The starting design was a 90-residue helical minibinder modelled against MT0967, an uncharacterized protein from Mycobacterium tuberculosis. All structures and outcomes here were computed from predicted interfaces, not measured.

Target sequence: MRFSYAEAMTDFTFYIPLAKAAEAAGYSSMTIPDSIAYPFESDSKYPYTPDGNREFMDGKPFIETFVLTAALGAVTTRLRFNFFVLKLPIRPPALVAKQAGSLAALIGNRVGLGVGTSPWPEDYELMGVPFAKRGKRIDECIEIVRGLTTGDYFEFHGEFYDIPKTKMTPAPTQPIPILVGGHADAALRRAARADGWMHGGGDPDELDRLIARVKRLREEAGKTSPFEIHVISLDGFTVDGVKRLEDKGVTDVIVGFRVPYTMGPDTEPLQTKIRNLEMFAENVIAKV

Starting design: MSAREELRKLAKKLAEKAEKDEDFDDDEIDKLLEKIAEIFRKSKDFLSLMKALKELFKEYKDDPKLFLLLAALPFNFFSSLFFGIFSDDD

Co-folded model of the target and the binder:
């Protein structure tokens, strides 16, 4: 079982000491969230709360995913960085391939590309990308990122993108894992064709059904390569719970200790965050 | 279903899992569950509920196993809200 430390929307000066503390405590990875902007006006409701309220996000900082990961990778030696998740379709996929390939080459392959479509029409508008057909668009983006990060000549001619025969240097010395987030059946099917699946939390009984479904989809496709299953689970916070997750085929447990996100900036001291991640490592990581 | 009701549903699931875990004393779990239930009864809106949960964390800061059990609840809930992992294909 591998363990991922998750922290977001905190003082940007805390990320370096937190990454060093997580590495020293025995975490395998740290998650890197993606949020481009907070719109001044939006008729969109927040799709993941029943009341659509997202005011608690106002003024919360997010560092751009590749920029943050490069900074953290430069000051660590073993810790991996998994995007959780990069909103891939809002970005030119050839540029993402260059960024990901460069990052992986620079930091010794310590990156996982967790990807998803984004529920935010405002992100698509800001970046000049149509919101419609974003599932089909991400499928082309994934293929382009995979092809352009090999270091070999690649070309692609699809519905959304046309990549003339070209190559990118440097390339990483190992394939970059592409991990697909989402709970819809389309996301599970996409994940089954990729290197892993990332669960976003929620109902534990739903998690069991989703794990079984993605494993079945891979079996039906004849896939035998290594597959990563990253979960947020109520079971992830106890030794016995982690053993249950391992028996289900979970490979990575994502944990965070930030008490509920409230209005305004995060006021939790850095030393409290470090103590919390160390407490988990001593009581769970060291015992499994 | 409101955000409050979803969080209450997750709290019930957490309680069920904790009762099956041999590392926890039944009396300690019952006390924690009573405090969570009182927070749900007394809190009038989502933000007051979050504030009350934050204060409950301070109460358990010196009990690692109960602190970690309590921390699982808001982390699971807020992660499903924030990371936009749900792909809604068109």
């Amino acid at each position: 079982m591998r363990f991922s430390y998750a922290e977001a929307m905190t003082d940007f000066t805390f990320y370096i000491p937190l990454a060093k503390a997580a590495e020293a405590a025995g975490y395998s990875s740290m998650t890197i969230p993606d949020s481009i902007a907070y719109p001044f006006e939006s008729d969109s409701k927040y799709p993941y709360t029943p009341d659509g309220n997202r005011e608690f996000m106002d003024g919360k900082p997010f560092i751009e995913t590749f920029v943050l990961t490069a900074a953290l990778g430069a000051v660590t030696t073993r810790l991996r960085f998994n995007f959780f998740v990069l909103k891939l379709p809002i970005r030119p996929p050839a540029l993402v391939a260059k960024q990901a390939g460069s990052l992986a080459a620079l930091i010794g392959n310590r990156v996982g590309l967790g990807v998803g479509t984004s529920p935010w029409p405002e992100d698509y508008e800001l970046m000049g990308v149509p919101f419609a057909k974003r599932g089909k668009r991400i499928d082309e983006c994934i293929e382009i990122v995979r092809g352009l990060t090999t270091g070999d000549y690649f070309e692609f001619h699809g519905e959304f993108y046309d990549i003339p025969k070209t190559k990118m240097t440097p390339a990483p010395t190992q394939p970059i894992p592409i991990l697909v987030g989402g709970h819809a059946d389309a996301a599970l099917r996409r994940a089954a064709r990729a290197d892993g699946w990332m669960h976003g939390g929620g109902d534990p009984d739903e998690l069991d059904r989703l794990i079984a479904r993605v494993k079945r989809l891979r079996e039906e496709a004849g896939k035998t390569s290594p597959f990563e299953i990253h979960v947020i689970s109520l079971d992830g916070f106890t030794v016995d719970g982690v053993k249950r997750l391992e028996d289900k085929g979970v490979t990575d447990v994502i944990v965070g200790f930030r008490v509920p996100y409230t209005m305004g900036p995060d006021t939790e001291p850095l030393q409290t965050k470090i103590r919390n991640l160390e407490m988990f490592a001593e009581n769970v990581i060291a015992k499994v | 279903m409101s955000a409050r009701e979803e969080l209450r549903k997750l709290a019930k699931k957490l309680a069920e899992k904790a009762e099956k875990d041999e590392d926890f004393d039944d009396d300690e779990i019952d006390k924690l569950l009573e405090k969570i239930a009182e927070i749900f009864r007394k809190s009038k809106d989502f933000l007051s509920l979050m504030k009350a949960l934050k204060e409950l964390f301070k109460e358990y800061k010196d009990d690692p196993k109960l602190f970690l059990l309590l921390a699982a609840l808001p982390f699971n809930f807020f992660s499903s809200l924030f990371f936009g992992i749900f792909s809604d294909d068109d």

The binder's helix 4 made most of the contacts, laying Phe67, Leu68, Phe75, Phe78 and Phe82 against largely nonpolar target surfaces. Lysines on helix 1 paired with the target's Asp203, Asp205 and Asp235, while the acidic tail reached target Arg134 and Arg190.

## Design 1

L14F + F57Y + F83L gave a much poorer predicted binder than the start. The binder's Leu14 had touched target Leu234, its Phe57 target Val259, and its Phe83 target Pro33 and Phe84. The variant could not be placed reliably, so its contacts offered no explanation.

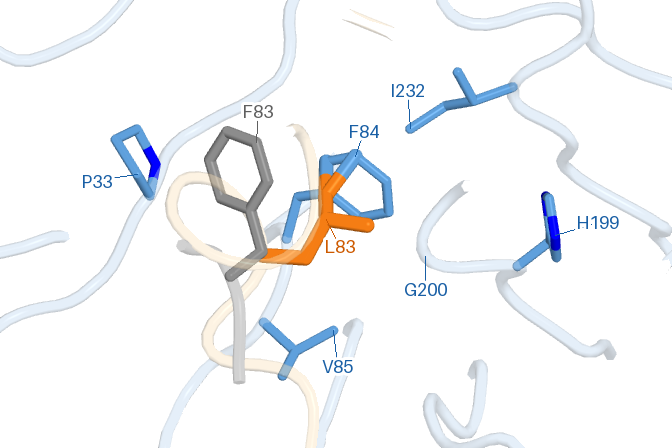
F83L is shown near target Pro33, Phe84 and Val85, with the old side chain gray, the new one orange and target residues blue. Each close-up shows one of several predicted models, with close polar atoms joined by dashes; the description keeps to bonds found in a majority of the models.

## Design 2

F78Y + F83A made a better predicted binder and became the running best. On helix 4, Phe78 had lain against target Pro260 and Tyr261; tyrosine kept the ring and met Pro260 and Met9. In the tail, Ala83 gave up the contacts with target Pro33 and Phe84 and only grazed His183. A large side chain therefore seemed unnecessary there, though neither substitution was tested alone.

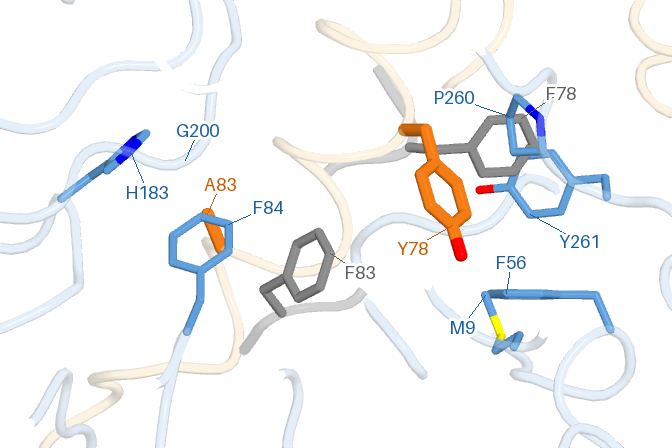
F78Y + F83A is shown with target Met9, Phe84, His183, Pro260 and Tyr261.

## Design 3

With M1R + L47E + S87F, the design was a far poorer predicted binder than the running best. Binder position 1 stayed clear of the target, and Glu47 on helix 3 lost the leucine's contact with target Tyr261. Ser87 had only brushed the surface, whereas Phe87 settled against target Phe84, Val85 and several glycines. The added contacts may have come at a cost to the tail's fit. The binder's Lys17 also lost its hydrogen bond to target Thr238.

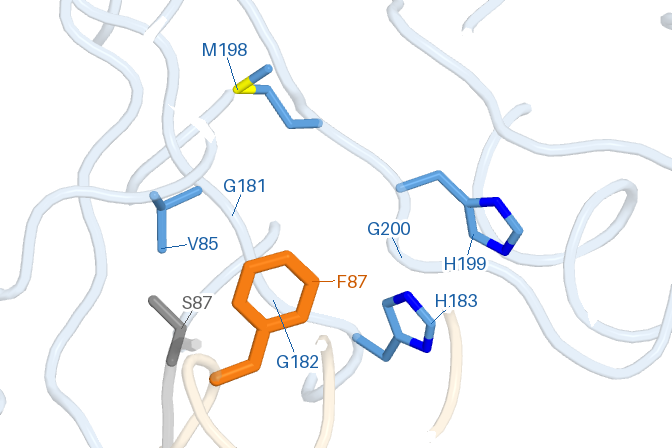
S87F is shown with target Val85, Gly181, Gly182 and Gly200.

## Design 4

M50N + K65D was a much poorer predicted binder. Met50 on helix 3 had rested against target Val259, Pro260 and Tyr261, while the binder's Lys65 had no lasting contact. No dependable pose emerged. Short, polar asparagine plausibly suited that nonpolar loop less well than methionine, but the charge reversal could also have mattered.

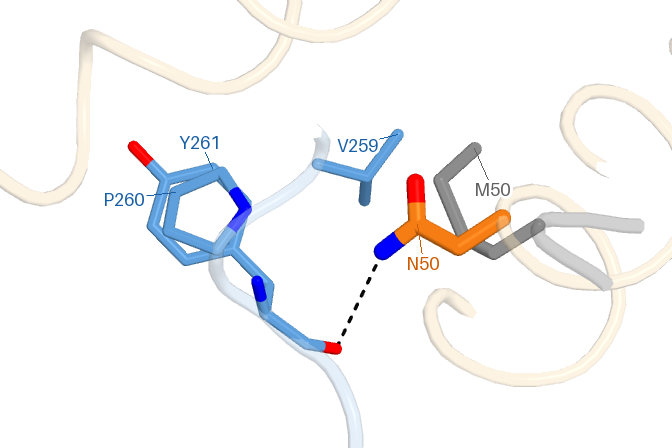
M50N is shown with target Val259, Pro260 and Tyr261.

## Design 5

A71L + F75H also produced a far poorer predicted binder. The binder's Phe75 had filled a pocket lined by target Ala6, Ile232, Phe237, Ile254, Val255 and Gly256, with Ala71 a helical turn away, skimming Phe237 and Phe257. The variant's placement was uncertain. Histidine may have been too polar for the pocket, or leucine too bulky beside it.

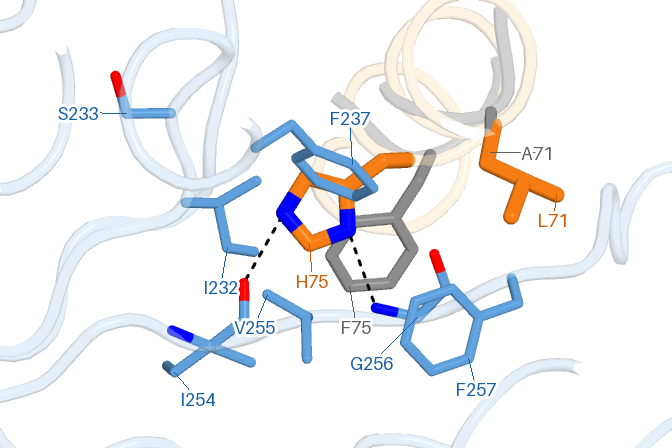
A71L + F75H is shown with target Ile232, Phe237, Ile254 and Phe257.

## Design 6

L68I + F75W left the design a much poorer predicted binder. Trp75 reached the same pocket residues as phenylalanine and added a hydrogen bond to the backbone of target Ile254. Leu68, also on helix 4, had touched target Phe257 and Phe280; isoleucine traded Phe257 for Met279 and Asn283. The binder's Lys17 again let go of target Thr238. The larger ring or the branching near the backbone may have nudged the helix out of position.

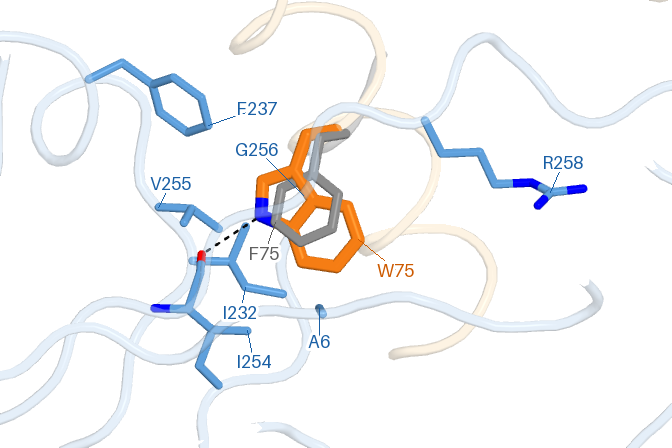
F75W is shown with target Ala6, Ile232, Phe237 and Ile254.

## Design 7

K20Q + L68V + D90K yielded a far poorer predicted binder. The binder's Lys20 had sat near the like charge of target Arg244, and its Asp90 had hydrogen-bonded to the backbone of target Lys133 and Arg134. With no trustworthy pose, causes remained inferences: Val68 may have been too short to reach target Phe257 and Phe280, and Lys90 brought positive charge to an already basic patch.

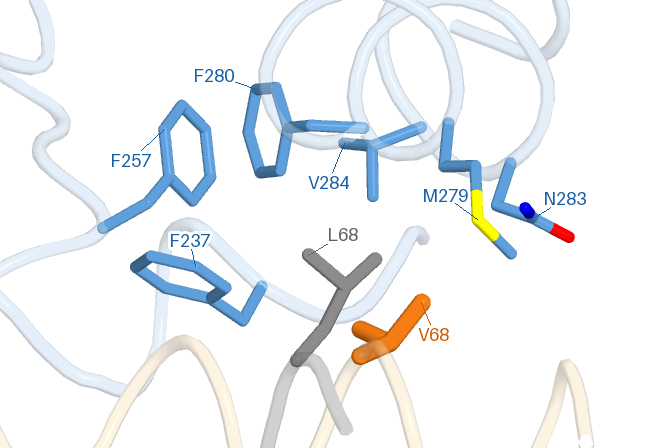
L68V is shown with target Phe257, Met279 and Phe280.

## Design 8

D21T + L68F + I85V was a much poorer predicted binder as well. The binder's loop residue Asp21 had hydrogen-bonded to target Thr238 and formed a salt bridge with Arg244; threonine kept neither, and the binder's Lys17 lost Thr238 too. Phe68 added target Phe237 and Met279 to the leucine's partners, while Val85 touched target Pro119 as isoleucine had. The lost polar contacts offered the most visible explanation.

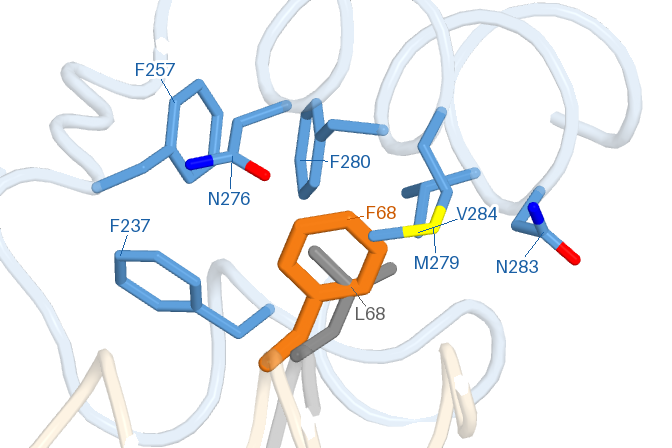
L68F is shown with target Phe237, Phe257, Met279 and Phe280.

## Design 9

K17V + L47E + F57L gave a better predicted binder and became the running best, retaining F78Y + F83A. On helix 1, Val17 still touched target Leu234 and Asp235. It gave up the lysine's hydrogen bonds and salt bridge, but also removed a positive charge near target Arg244. Glu47 moved from the leucine's partner, target Tyr261, to Thr262 and Met263, hydrogen-bonding to the latter's backbone. Leu57 made only slight contact with target Val259, which phenylalanine had rested on.

No single substitution could be credited. Glu47 had made no steady contact in design 3, so its role apparently depended on the accompanying changes.

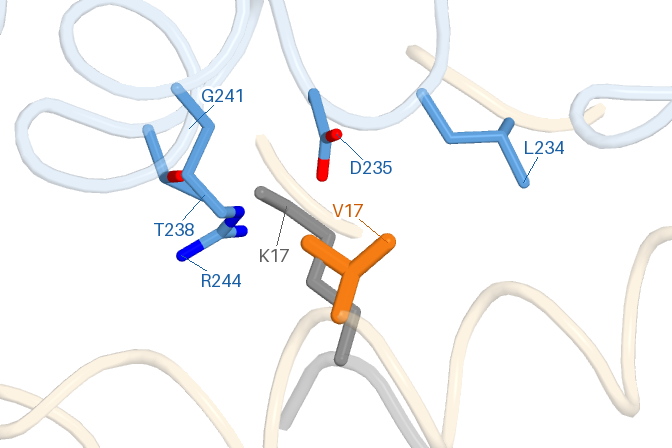
K17V is shown with target Leu234, Asp235, Thr238 and Arg244.

## Design 10

D21Y + E47M + I85T resulted in a far poorer predicted binder than the new running best. Tyr21 touched target Thr238 without the aspartate's hydrogen bond. Met47 reached target Phe56 and Tyr261 but lost the backbone bond to Met263. In the tail, Ile85 had lain on target Gly181 and Gly182, whereas Thr85 hydrogen-bonded to Tyr48. The binder's Lys13 also lost its salt bridge to target Asp205. The new contacts seemingly did not offset these losses.

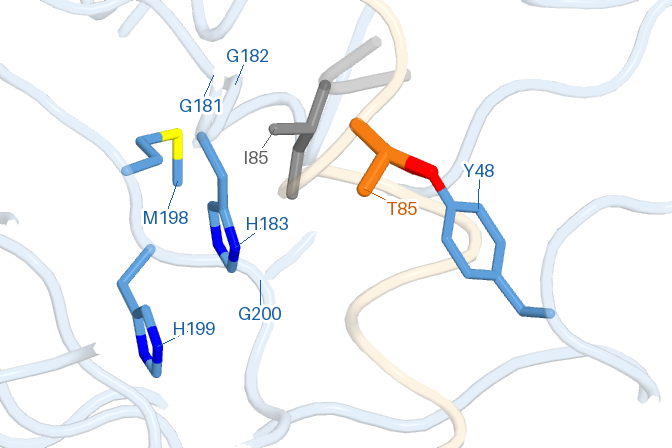
I85T is shown with target Tyr48, Gly181 and Gly182.

## Design 11

E22Q + F24V made a poorer predicted binder. In the loop after helix 1, Glu22 had hydrogen-bonded through its backbone to target Asp240, and Phe24 had leaned on target Thr238. Neither replacement held a contact, and the bridge from binder Lys13 to target Asp205 disappeared. Valine was probably too short, and the lost backbone bond suggested that the loop had moved.

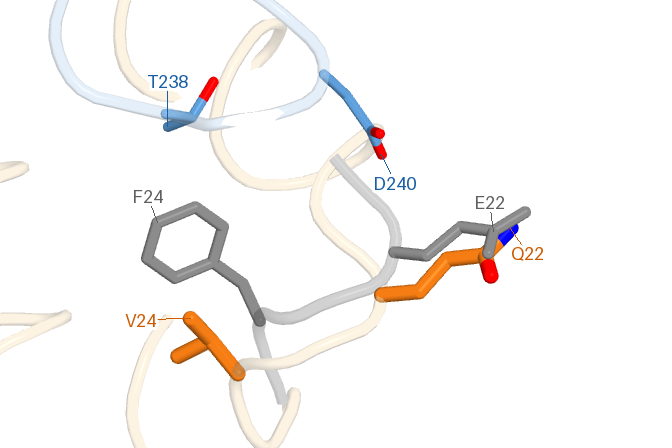
E22Q + F24V is shown with target Thr238 and Asp240.

## Design 12

K61E + F75T + F82W was a much poorer predicted binder. The backbone of binder Lys61 had bonded to target Arg275, and Phe82 had nestled against target Met9 and Phe56. The variant had no well-defined position. Small, polar Thr75 would probably have left the phenylalanine's pocket underfilled, though the bulkier Trp82 or the charge reversal could have contributed.

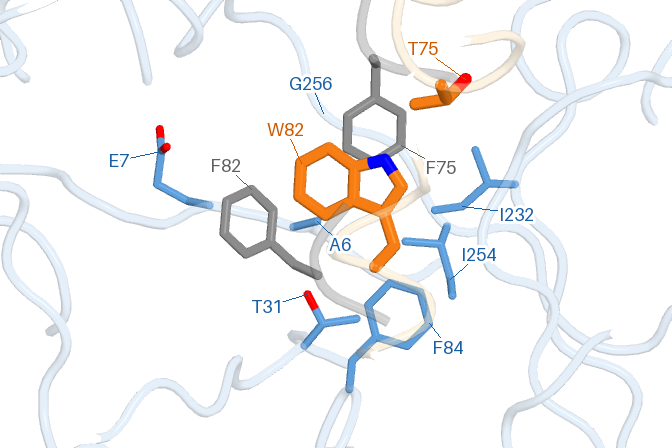
F75T + F82W, laid onto the earlier design's pose, is shown with target Ala6, Phe84, Ile232 and Ile254.

## Design 13

K9R + K13Q + F24Q gave a far poorer predicted binder. The binder's Lys9 and Lys13 had formed salt bridges with target Asp203 and Asp205, and its Phe24 had touched target Thr238. All three positions lost contact, even though arginine kept the charge at position 9. The pose shifted, and binder Val17 left target Leu234, suggesting that these residues had together helped to seat helix 1.

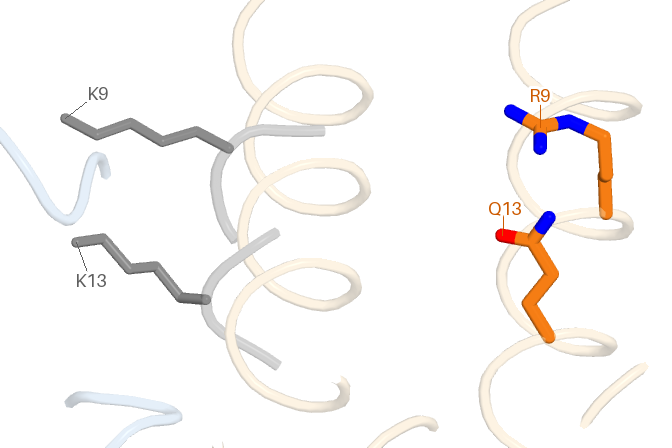
K9R + K13Q is shown with the old binder laid onto the new pose and no target residue close enough to draw.

## Design 14

K9Y + E47D + L68F was about as good a predicted binder as the running best, and was not carried forward. Tyr9 replaced the salt bridge to target Asp203 with a hydrogen bond. The shorter Asp47 lost target Thr262 but kept the bond to Met263's backbone. Phe68 added target Phe237 to Phe257, Met279 and Phe280. Its tolerance here hinted that design 8 had suffered from its other substitutions, although the backgrounds differed.

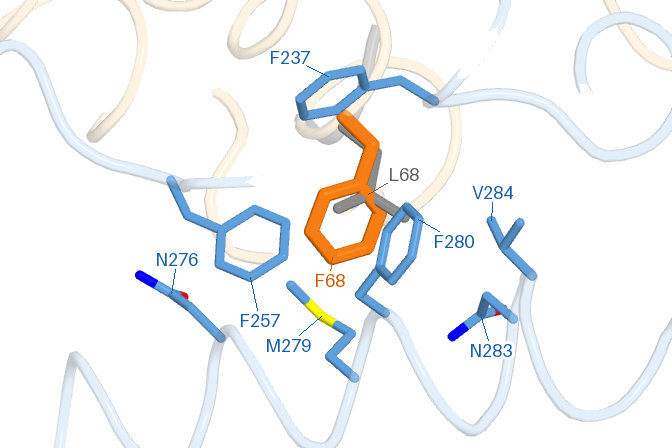
L68F is shown with target Phe237, Phe257, Met279 and Phe280.

## Design 15

E6M + K13R + K54M produced an essentially equal predicted binder, so the running best stood. Met6 on helix 1 touched target Gly202 and Asp203, where glutamate had made no regular contact. Arg13 switched the salt bridge from target Asp205 to Asp235 but approached the positive Arg244 and Lys248. Met54 touched target Val259 as lysine had, suggesting that a long carbon chain sufficed. The binder's Asp88 lost its bridge to target Arg134, so gains and losses may have cancelled.

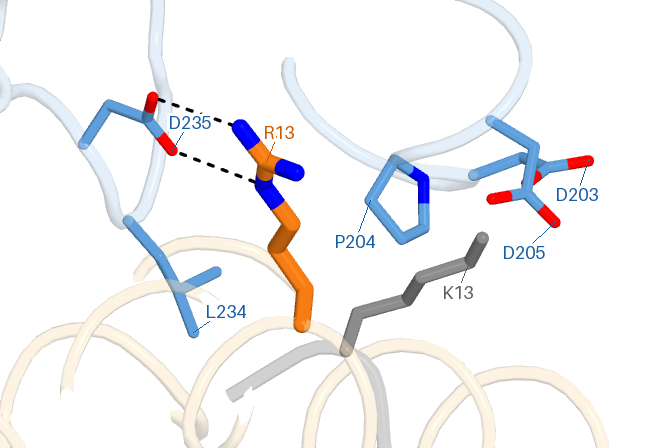
K13R is shown with target Pro204, Asp205, Leu234 and Asp235.

## Design 16

E47V + F67H + S79I was a poorer predicted binder. Val47 lost the hydrogen bond to target Met263 and scarcely reached that loop. On helix 4, His67 kept target Met279 but lost Asn276, while Ile79 added target Phe84 to the serine's contact with Ile232. The bridge from binder Lys13 to target Asp205 also broke. The extra nonpolar contact apparently could not compensate.

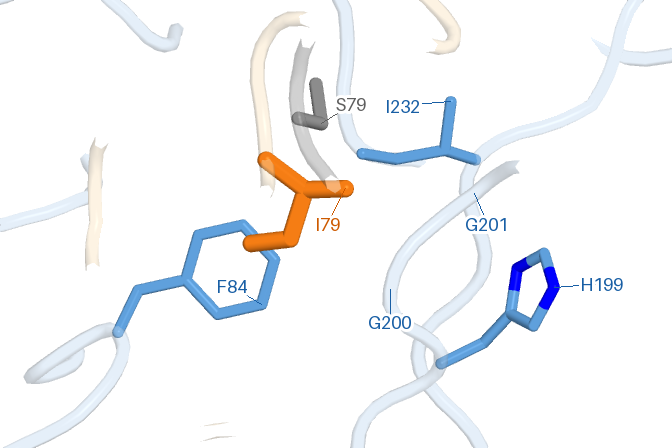
S79I is shown with target Phe84, Gly200 and Ile232.

## What the predictions favored

Design 9 was the best overall and a better predicted binder than the start, carrying K17V + L47E + F57L + F78Y + F83A.

Final design: MSAREELRKLAKKLAEVAEKDEDFDDDEIDKLLEKIAEIFRKSKDFESLMKALKELLKEYKDDPKLFLLLAALPFNFYSSLFAGIFSDDD

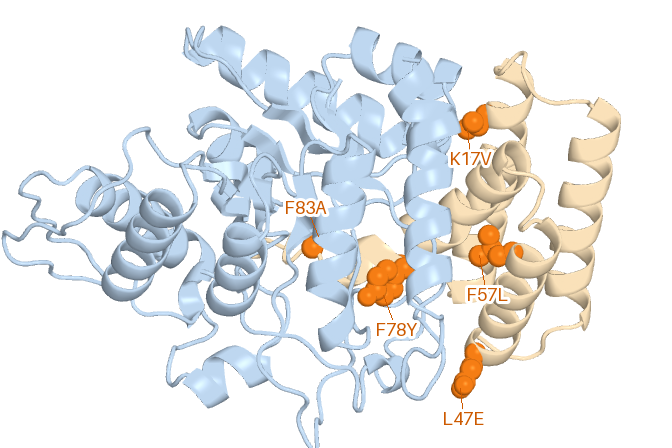
The final complex is shown with the target pale blue, the binder pale orange and the side chains that differ from the start as orange spheres.

Since substitutions always came in groups, preferences at single positions remained inferences. The predictions favored a nonpolar helix 4, centred on Phe75 in the pocket formed by target Ile232, Phe237 and Ile254. Leucine or phenylalanine suited binder position 68 beside target Phe257 and Phe280. The best design also had a small Ala71, aromatic rings at 67, 78 and 82, and only alanine at 83.

Around that core, they favored binder Met50 against target Val259 and Tyr261, and an acid at 47 bonding to the backbone of target Met263. On the helix 1 side, they favored a hydrogen-bond donor at 9 and a positive residue at 13 facing the target's aspartates, with valine at 17 and both Asp21 and Phe24 beside target Thr238. The tail stayed acidic near target Arg134 and Arg190.

The changes to avoid, seen only in much poorer predicted binders, included histidine, tryptophan or threonine at binder position 75, isoleucine or valine at 68, asparagine at 50, and replacement of Asp21 or Ile85.